# A nanobody against the type IV pilus protein PilW

The starting design was a nanobody that laid its CDR2 and CDR3 loops across a largely helical surface of bacterial PilW. The binding outcomes described here, like the structures, were computed and have not been tested by experiment. Numbering runs sequentially along each chain.

Target: MNHFSLWMAGALLLTLAGCAQQGAVEKASPESRSDRQVNVQARIHTELGAGYFSRGQYAIALQELNIARAADPGYAPAYSVLGLVHAELREDRQAEESFRRAIDLSPNYSEAHNNYGLFLCQRGRAAESLARFEAALSNPLYATPETALANAGVCAMEKGDMAAAEVYFIRALKRAPRQPTALLGMAEFNYRKGHWLASRAQLRQLGEAAELGAQALWLGVRAERRLGDREAEASYGAQLRRRFPEAIQTQWLITGQYDQSGSLL

Starting nanobody: DVQLVESGGGVVQPGGSLRLSCVASGYTSSILAIGWYRQAPGKEREKVAHILRSGSTLYADSAKGRFTISRDESKNTVYLQMNSLRPEDTAAYYCRAMLWDLSLSYWGQGTLVTVSS

Predicted starting complex, target first:
Amino acid sequence: MNHFSLWMAGALLLTLAGCAQQGAVEKASPESRSDRQVNVQARIHTELGAGYFSRGQYAIALQELNIARAADPGYAPAYSVLGLVHAELREDRQAEESFRRAIDLSPNYSEAHNNYGLFLCQRGRAAESLARFEAALSNPLYATPETALANAGVCAMEKGDMAAAEVYFIRALKRAPRQPTALLGMAEFNYRKGHWLASRAQLRQLGEAAELGAQALWLGVRAERRLGDREAEASYGAQLRRRFPEAIQTQWLITGQYDQSGSLL
Amino acid sequence: DVQLVESGGGVVQPGGSLRLSCVASGYTSSILAIGWYRQAPGKEREKVAHILRSGSTLYADSAKGRFTISRDESKNTVYLQMNSLRPEDTAAYYCRAMLWDLSLSYWGQGTLVTVSS
């Protein structure tokens, strides 16, 4: 009887130590979800490439990603970022080759599936894009599934599947209530359904979380025009003209083409 | 999700210094970079500095030589040390976390910096 009690006490102590180790699950980066050793130079130069990409410095981003690939041709994150850079430069063949390479190297790489899905959606390949977003979601170690859910919602809506779009947006917002893509997507969804007060409310919520881009300002113009608030409509329009003078949405504003929805992705 | 809380803003005289802090929580291991941005009244939000997961730093031209971005990994905190402050540095300062899904980033609520002569 005493030996059984000592074993139970020992098991409890080990259990508590095990619970402390579960905090390490926060290591959700793409390379930490692989048993492959990470080349430090490939990681550093991939991160620099992504940093320059996020700043719009695409030529420098390519230079950094070429260094990363030279250091480790098997480092999947470099190819995912390379795909994004090529896509922004409208080098579609190289973009798709890069995304496919990332997935070939790491089939469970959710961020690469999401990025590839985004590219496919932006090129009008909606069925293929939705398959990529579902592949991203299939990995339970994906730290930000709300990103793929929001993107899937937009892509479903752009191909006309409003029922699927709503489900995707609701799932995204349940997980991350302030997710910017899902908020904008849901605002556009409500606008298309004629629920312009709901569209206004969601745009206001988005504006509390982030500065509104050209697409969001354009939705604001359209929604306030429908609601008859000429002052709010003019305010969104002035912001759009001032901040985004070369955007297609500004051209639509200037030429009065209020039936143009624009791209959410 | 990722949550960001900025602090350390305030009112200072020209030539003064401030240190801004950004505390990150949630799924912080998915963060690729944390950056500081600023927005003066009536102006566009502009980048100031970024620190990457590797520790590498990137600066806007306006920040070079006066501002230093750094990180304390044990506290999930990113700092912006701002020296030799000028009235032109008056703005709301925002922390931004960029994730490996480069279509997604998270923003803090901001902290106000006022440099008055």

In CDR2, Leu52 and Leu58 rested on the target helix spanning Glu47 to Arg55. In CDR3, Trp100 lay against the target's Thr46, Glu47, Pro77 and Glu111, while Leu102 met its Ala50, Phe53 and Leu84. Each mutant was compared with the template, the best design up to that point.

## L58Y and M98Y

All told, the L58Y/M98Y mutant was predicted to bind more weakly. Binder Leu58 had covered the target's Gly51, Tyr52 and Arg55, and Met98 had touched target Ser54. The mutant could not be placed reliably, so whether either tyrosine crowded this helix remained unknown.

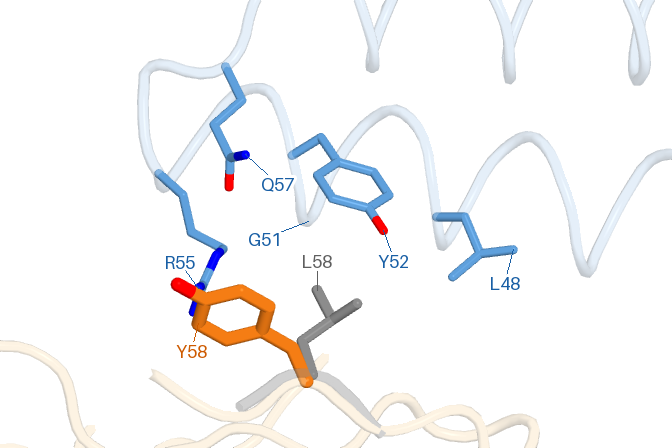
L58Y overlaid on the template pose near target Gly51, Tyr52 and Arg55, with the old side chain gray, the new one orange and target residues blue. In every panel, a dashed line is a polar contact in that particular model; the text follows the consensus of the predictions, so the two can differ.

## S29G and S56D

With S29G and S56D, the nanobody was expected to bind less strongly. Binder Ser29 had touched target Glu26 and hydrogen-bonded to the Lys27 backbone, while Ser56 grazed target Ile44 and Leu48. No dependable pose emerged. Losing a hydroxyl or placing a charge beside nonpolar residues may have been costly.

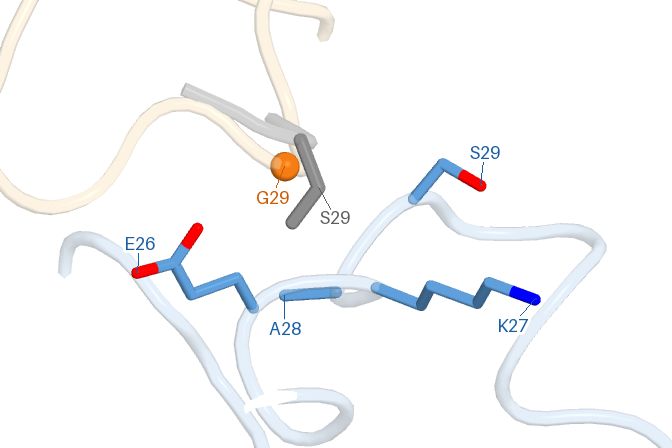
S29G overlaid on the template pose near target Glu26, Lys27 and Ala28.

## D101L and S103E

Upon substitution with D101L and S103E, the modelled complex formed less readily. Although close to the like charge of target Glu111, binder Asp101 had hydrogen-bonded to target Tyr142 and Thr144, which a leucine side chain cannot do. Ser103 had only brushed the target, near Leu118. The mutant's pose was uncertain, and the starting design remained the template.

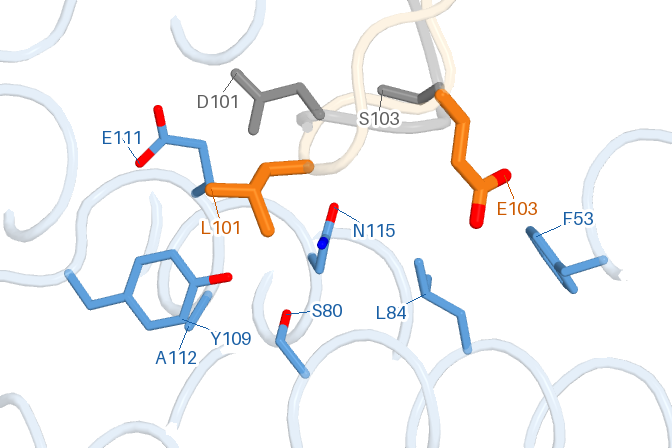
D101L and S103E overlaid on the template pose near target Phe53, Leu84 and Glu111.

## A33G and S103L

Our calculations indicated that A33G with S103L greatly favored complex formation. Unlike the small, polar serine, binder Leu103 packed against the target's Phe53, Leu84 and Leu118. Position 33 made no lasting contact before or after. Burial of this hydrophobic patch probably drove the gain, although an indirect effect of the glycine could not be excluded. This mutant became the template.

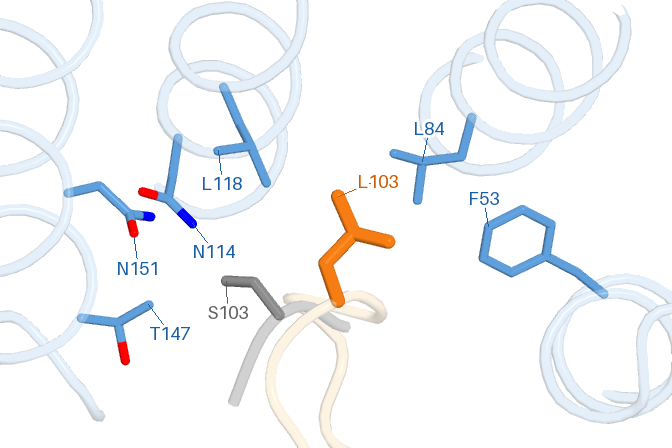
S103L beside target Phe53, Leu84 and Leu118.

## M98F and S105G

Relative to the template, M98F with S105G strengthened the predicted association. Binder Met98 had reached only target Ser54, whereas Phe98 also covered Ala50 and Gly51. Such small residues leave a helix face open to a flat ring, a plausible source of the improvement. Neither serine nor glycine at binder position 105 engaged the target steadily. Both substitutions were carried forward.

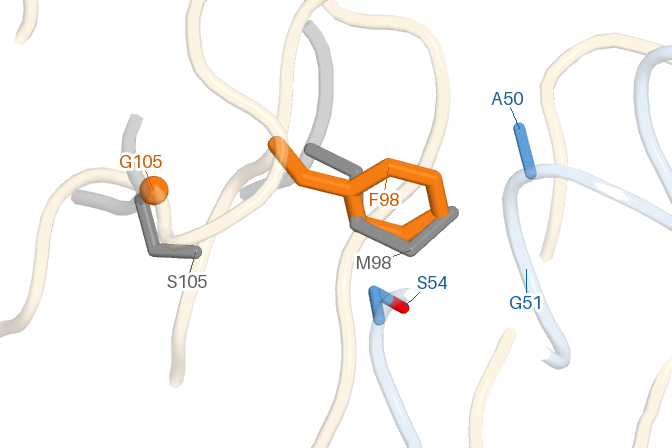
M98F and S105G, shown with target Ala50, Gly51 and Ser54.

## S30G and Y59H

The S30G/Y59H mutant was predicted to bind about equally well. Glycine gave up binder Ser30's faint contact with target Ala143 and Thr144, and His59 skimmed target Arg55 as the tyrosine had. Both positions appeared peripheral, and the template was kept.

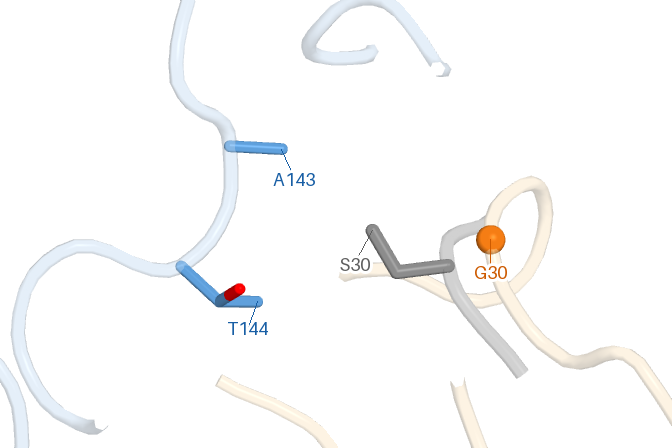
S30G near target Ala143 and Thr144.

## S30N and L58R

All told, the S30N/L58R mutant was computed to bind far more weakly. No credible pose was found. Binder Ser30 had contributed little contact, but Leu58 had lain against target Tyr52 and Arg55. Arginine there would bring positive charges together, making it the likelier cause.

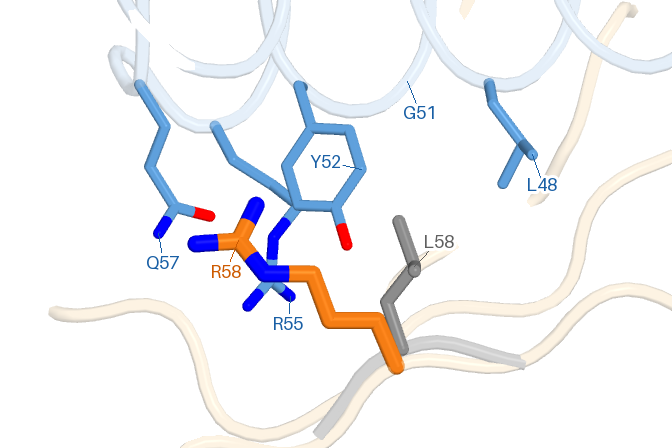
L58R overlaid on the template pose near target Tyr52 and Arg55.

## L52S and L58G

Carrying L52S and L58G, the nanobody was expected to bind much less strongly. Binder Leu52 had contacted target Leu48, and Leu58 had contacted Tyr52 and Arg55. Serine and glycine offer little to replace that nonpolar surface, which may explain why the mutant had no well-defined pose.

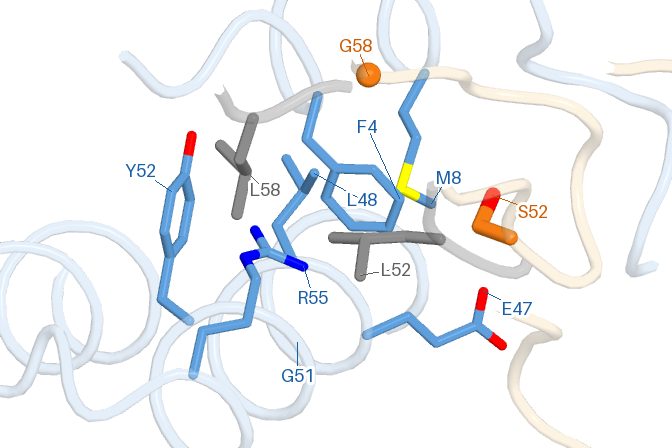
L52S and L58G near target Leu48, Tyr52 and Arg55.

## S30H and L103F

Upon introduction of S30H and L103F, the modelled complex formed about as readily. Binder His30 made fuller contact than serine, meeting target Ala28 and Ala143. Phe103 kept the leucine's contacts in the template, with target Ala50, Phe53 and Leu84, and added Ser54. The patch seemed to accept either hydrophobic side chain, and the template stood.

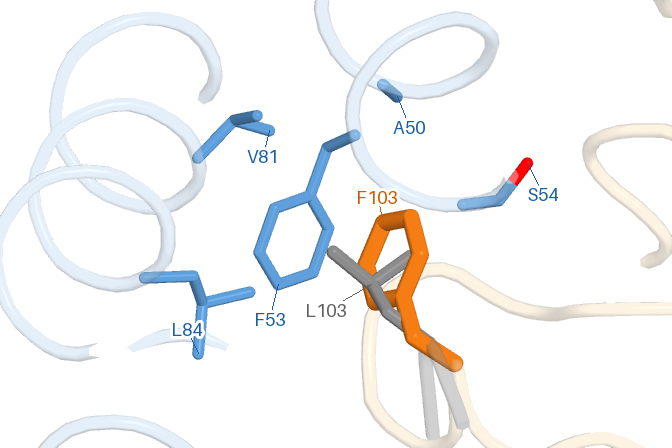
L103F beside target Ala50, Phe53, Ser54 and Leu84.

## H50Y and F98Q

Our calculations indicated that H50Y with F98Q strongly disfavored complex formation. Binder His50 had touched and hydrogen-bonded to target Arg55, but Tyr50 made no persistent contact. Gln98 traded the ring's cover of target Ala50, Gly51 and Ser54 for a hydrogen bond to Ser54. Either loss could have mattered.

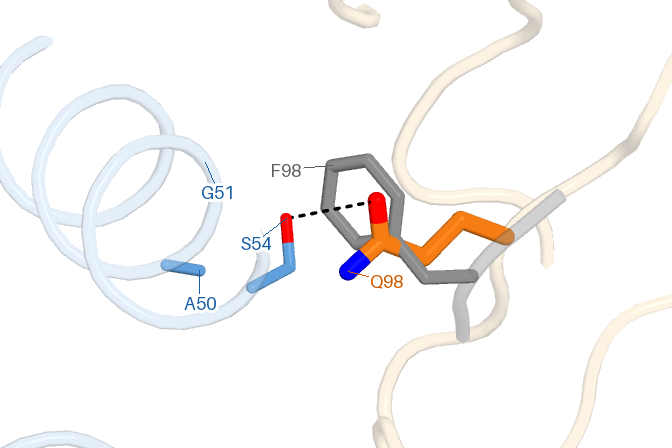
F98Q beside target Ala50, Gly51 and Ser54.

## Y59W and F98Q

Relative to the template, Y59W with F98Q greatly weakened the predicted association. The binder shifted, and its His50 lost the hydrogen bond to target Arg55. Trp59 bonded to that arginine through its own backbone, and Gln98 bonded to target Ser54 and the Ala50 backbone. Both F98Q mutants fared badly, suggesting that polar bonds were a poor replacement for the ring's packing.

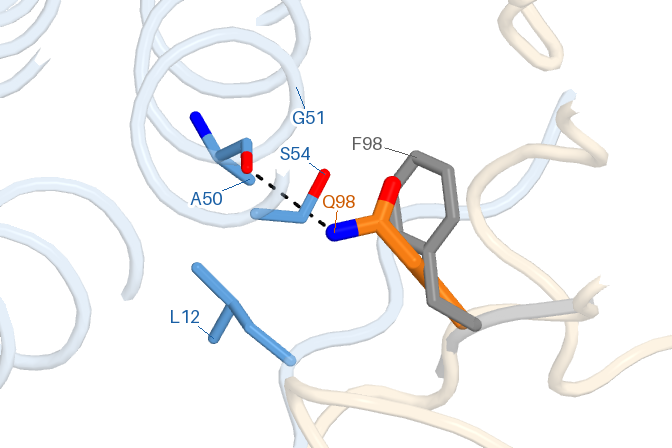
F98Q with target Leu12, Ala50, Gly51 and Ser54.

## S29I and S30Y

The S29I/S30Y mutant bound worse, according to the predictions. Both binder serines had only grazed the target. Ile29 now met target Val25, while Tyr30 hydrogen-bonded to the Val25 backbone and packed against Val25, Ala28 and Ala143. The binder's Asp1 lost a backbone hydrogen bond to target Glu146, but so had the neutral S30H/L103F mutant. The contacts did not explain the decline.

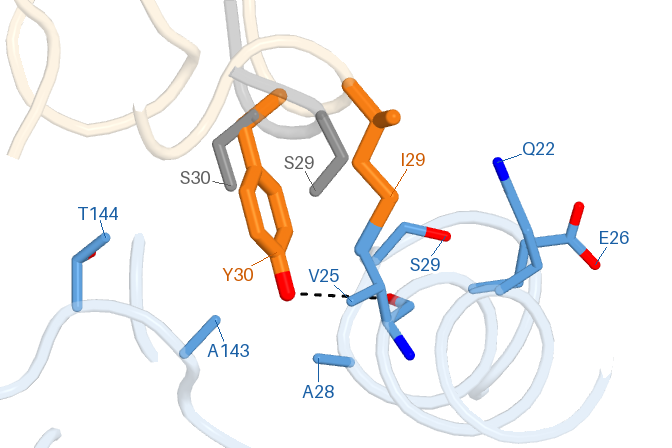
S29I and S30Y near target Val25, Ala28 and Ala143.

## L52W and Y106W

All told, the L52W/Y106W mutant was predicted to bind far more weakly. Binder position 52 moved from target Leu48 to Glu47 and Gly51, and position 106 from target Pro180 to Arg178. The pose shifted, and framework Tyr37 and Gln39 lost hydrogen bonds to the target backbone. The larger rings perhaps could not fit without displacing the nanobody.

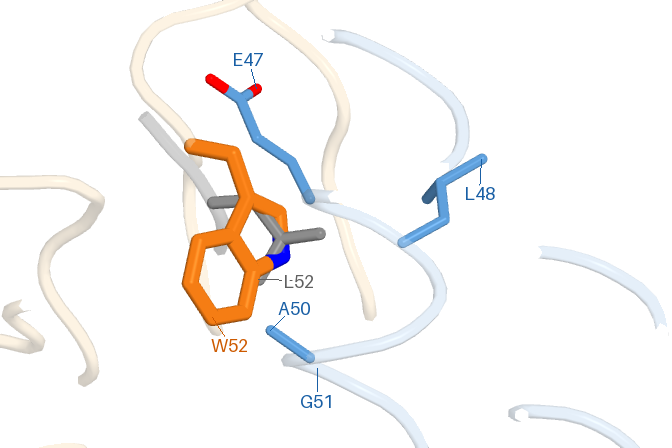
L52W beside target Glu47, Leu48 and Gly51.

## L58A and R96P

With L58A and R96P, the nanobody was expected to bind much less strongly. Binder Ala58 lost the leucine's contact with target Tyr52 and scarcely reached Arg55. Arg96 had touched target Ser54 and hydrogen-bonded to its backbone. Pro96 did neither, and may also have distorted the base of CDR3. The binder settled in a different position.

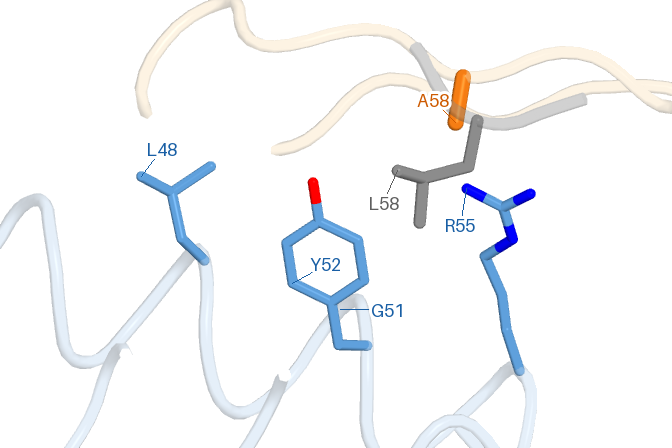
L58A near target Tyr52 and Arg55.

## The final design

The best design carried A33G, M98F, S103L and S105G. It had a confidently modelled interface and was predicted to bind far better than the starting nanobody.

Final nanobody: DVQLVESGGGVVQPGGSLRLSCVASGYTSSILGIGWYRQAPGKEREKVAHILRSGSTLYADSAKGRFTISRDESKNTVYLQMNSLRPEDTAAYYCRAFLWDLLLGYWGQGTLVTVSS

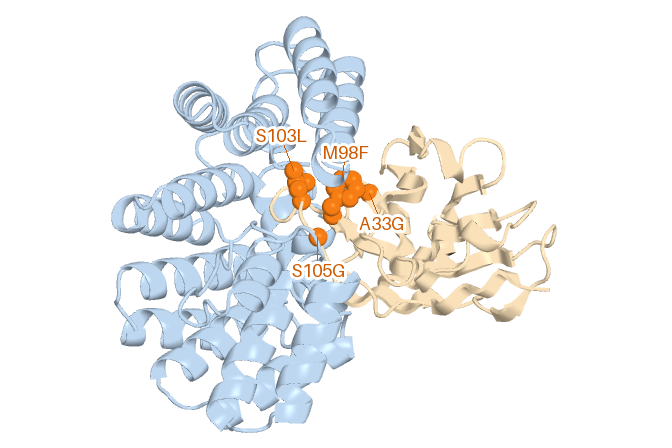
The final complex, with PilW pale blue, the nanobody pale orange and the substituted side chains as orange spheres.

## What PilW wants from a binder

The predictions favored hydrophobic cover of the target's Glu47 to Arg55 helix and the adjoining Leu84. This meant leucine or phenylalanine at binder position 103, against target Phe53 and Leu84, and phenylalanine at 98, over target Ala50, Gly51 and Ser54. They also favored keeping the binder's Leu52 on target Leu48 and its Leu58 on target Tyr52 and Arg55.

Around this core, the binder's His50, Arg96 and Asp101 supplied hydrogen bonds, and every mutant that replaced one fared worse. Trp100 packed extensively but was never varied.

Because substitutions came in pairs, individual assignments remain inferences. With that caveat, the predictions argued against glutamine or tyrosine at binder position 98, glutamate at 103, and smaller, bulkier or charged residues in place of the CDR2 leucines. Extra contact from positions 29 and 30 brought no predicted benefit.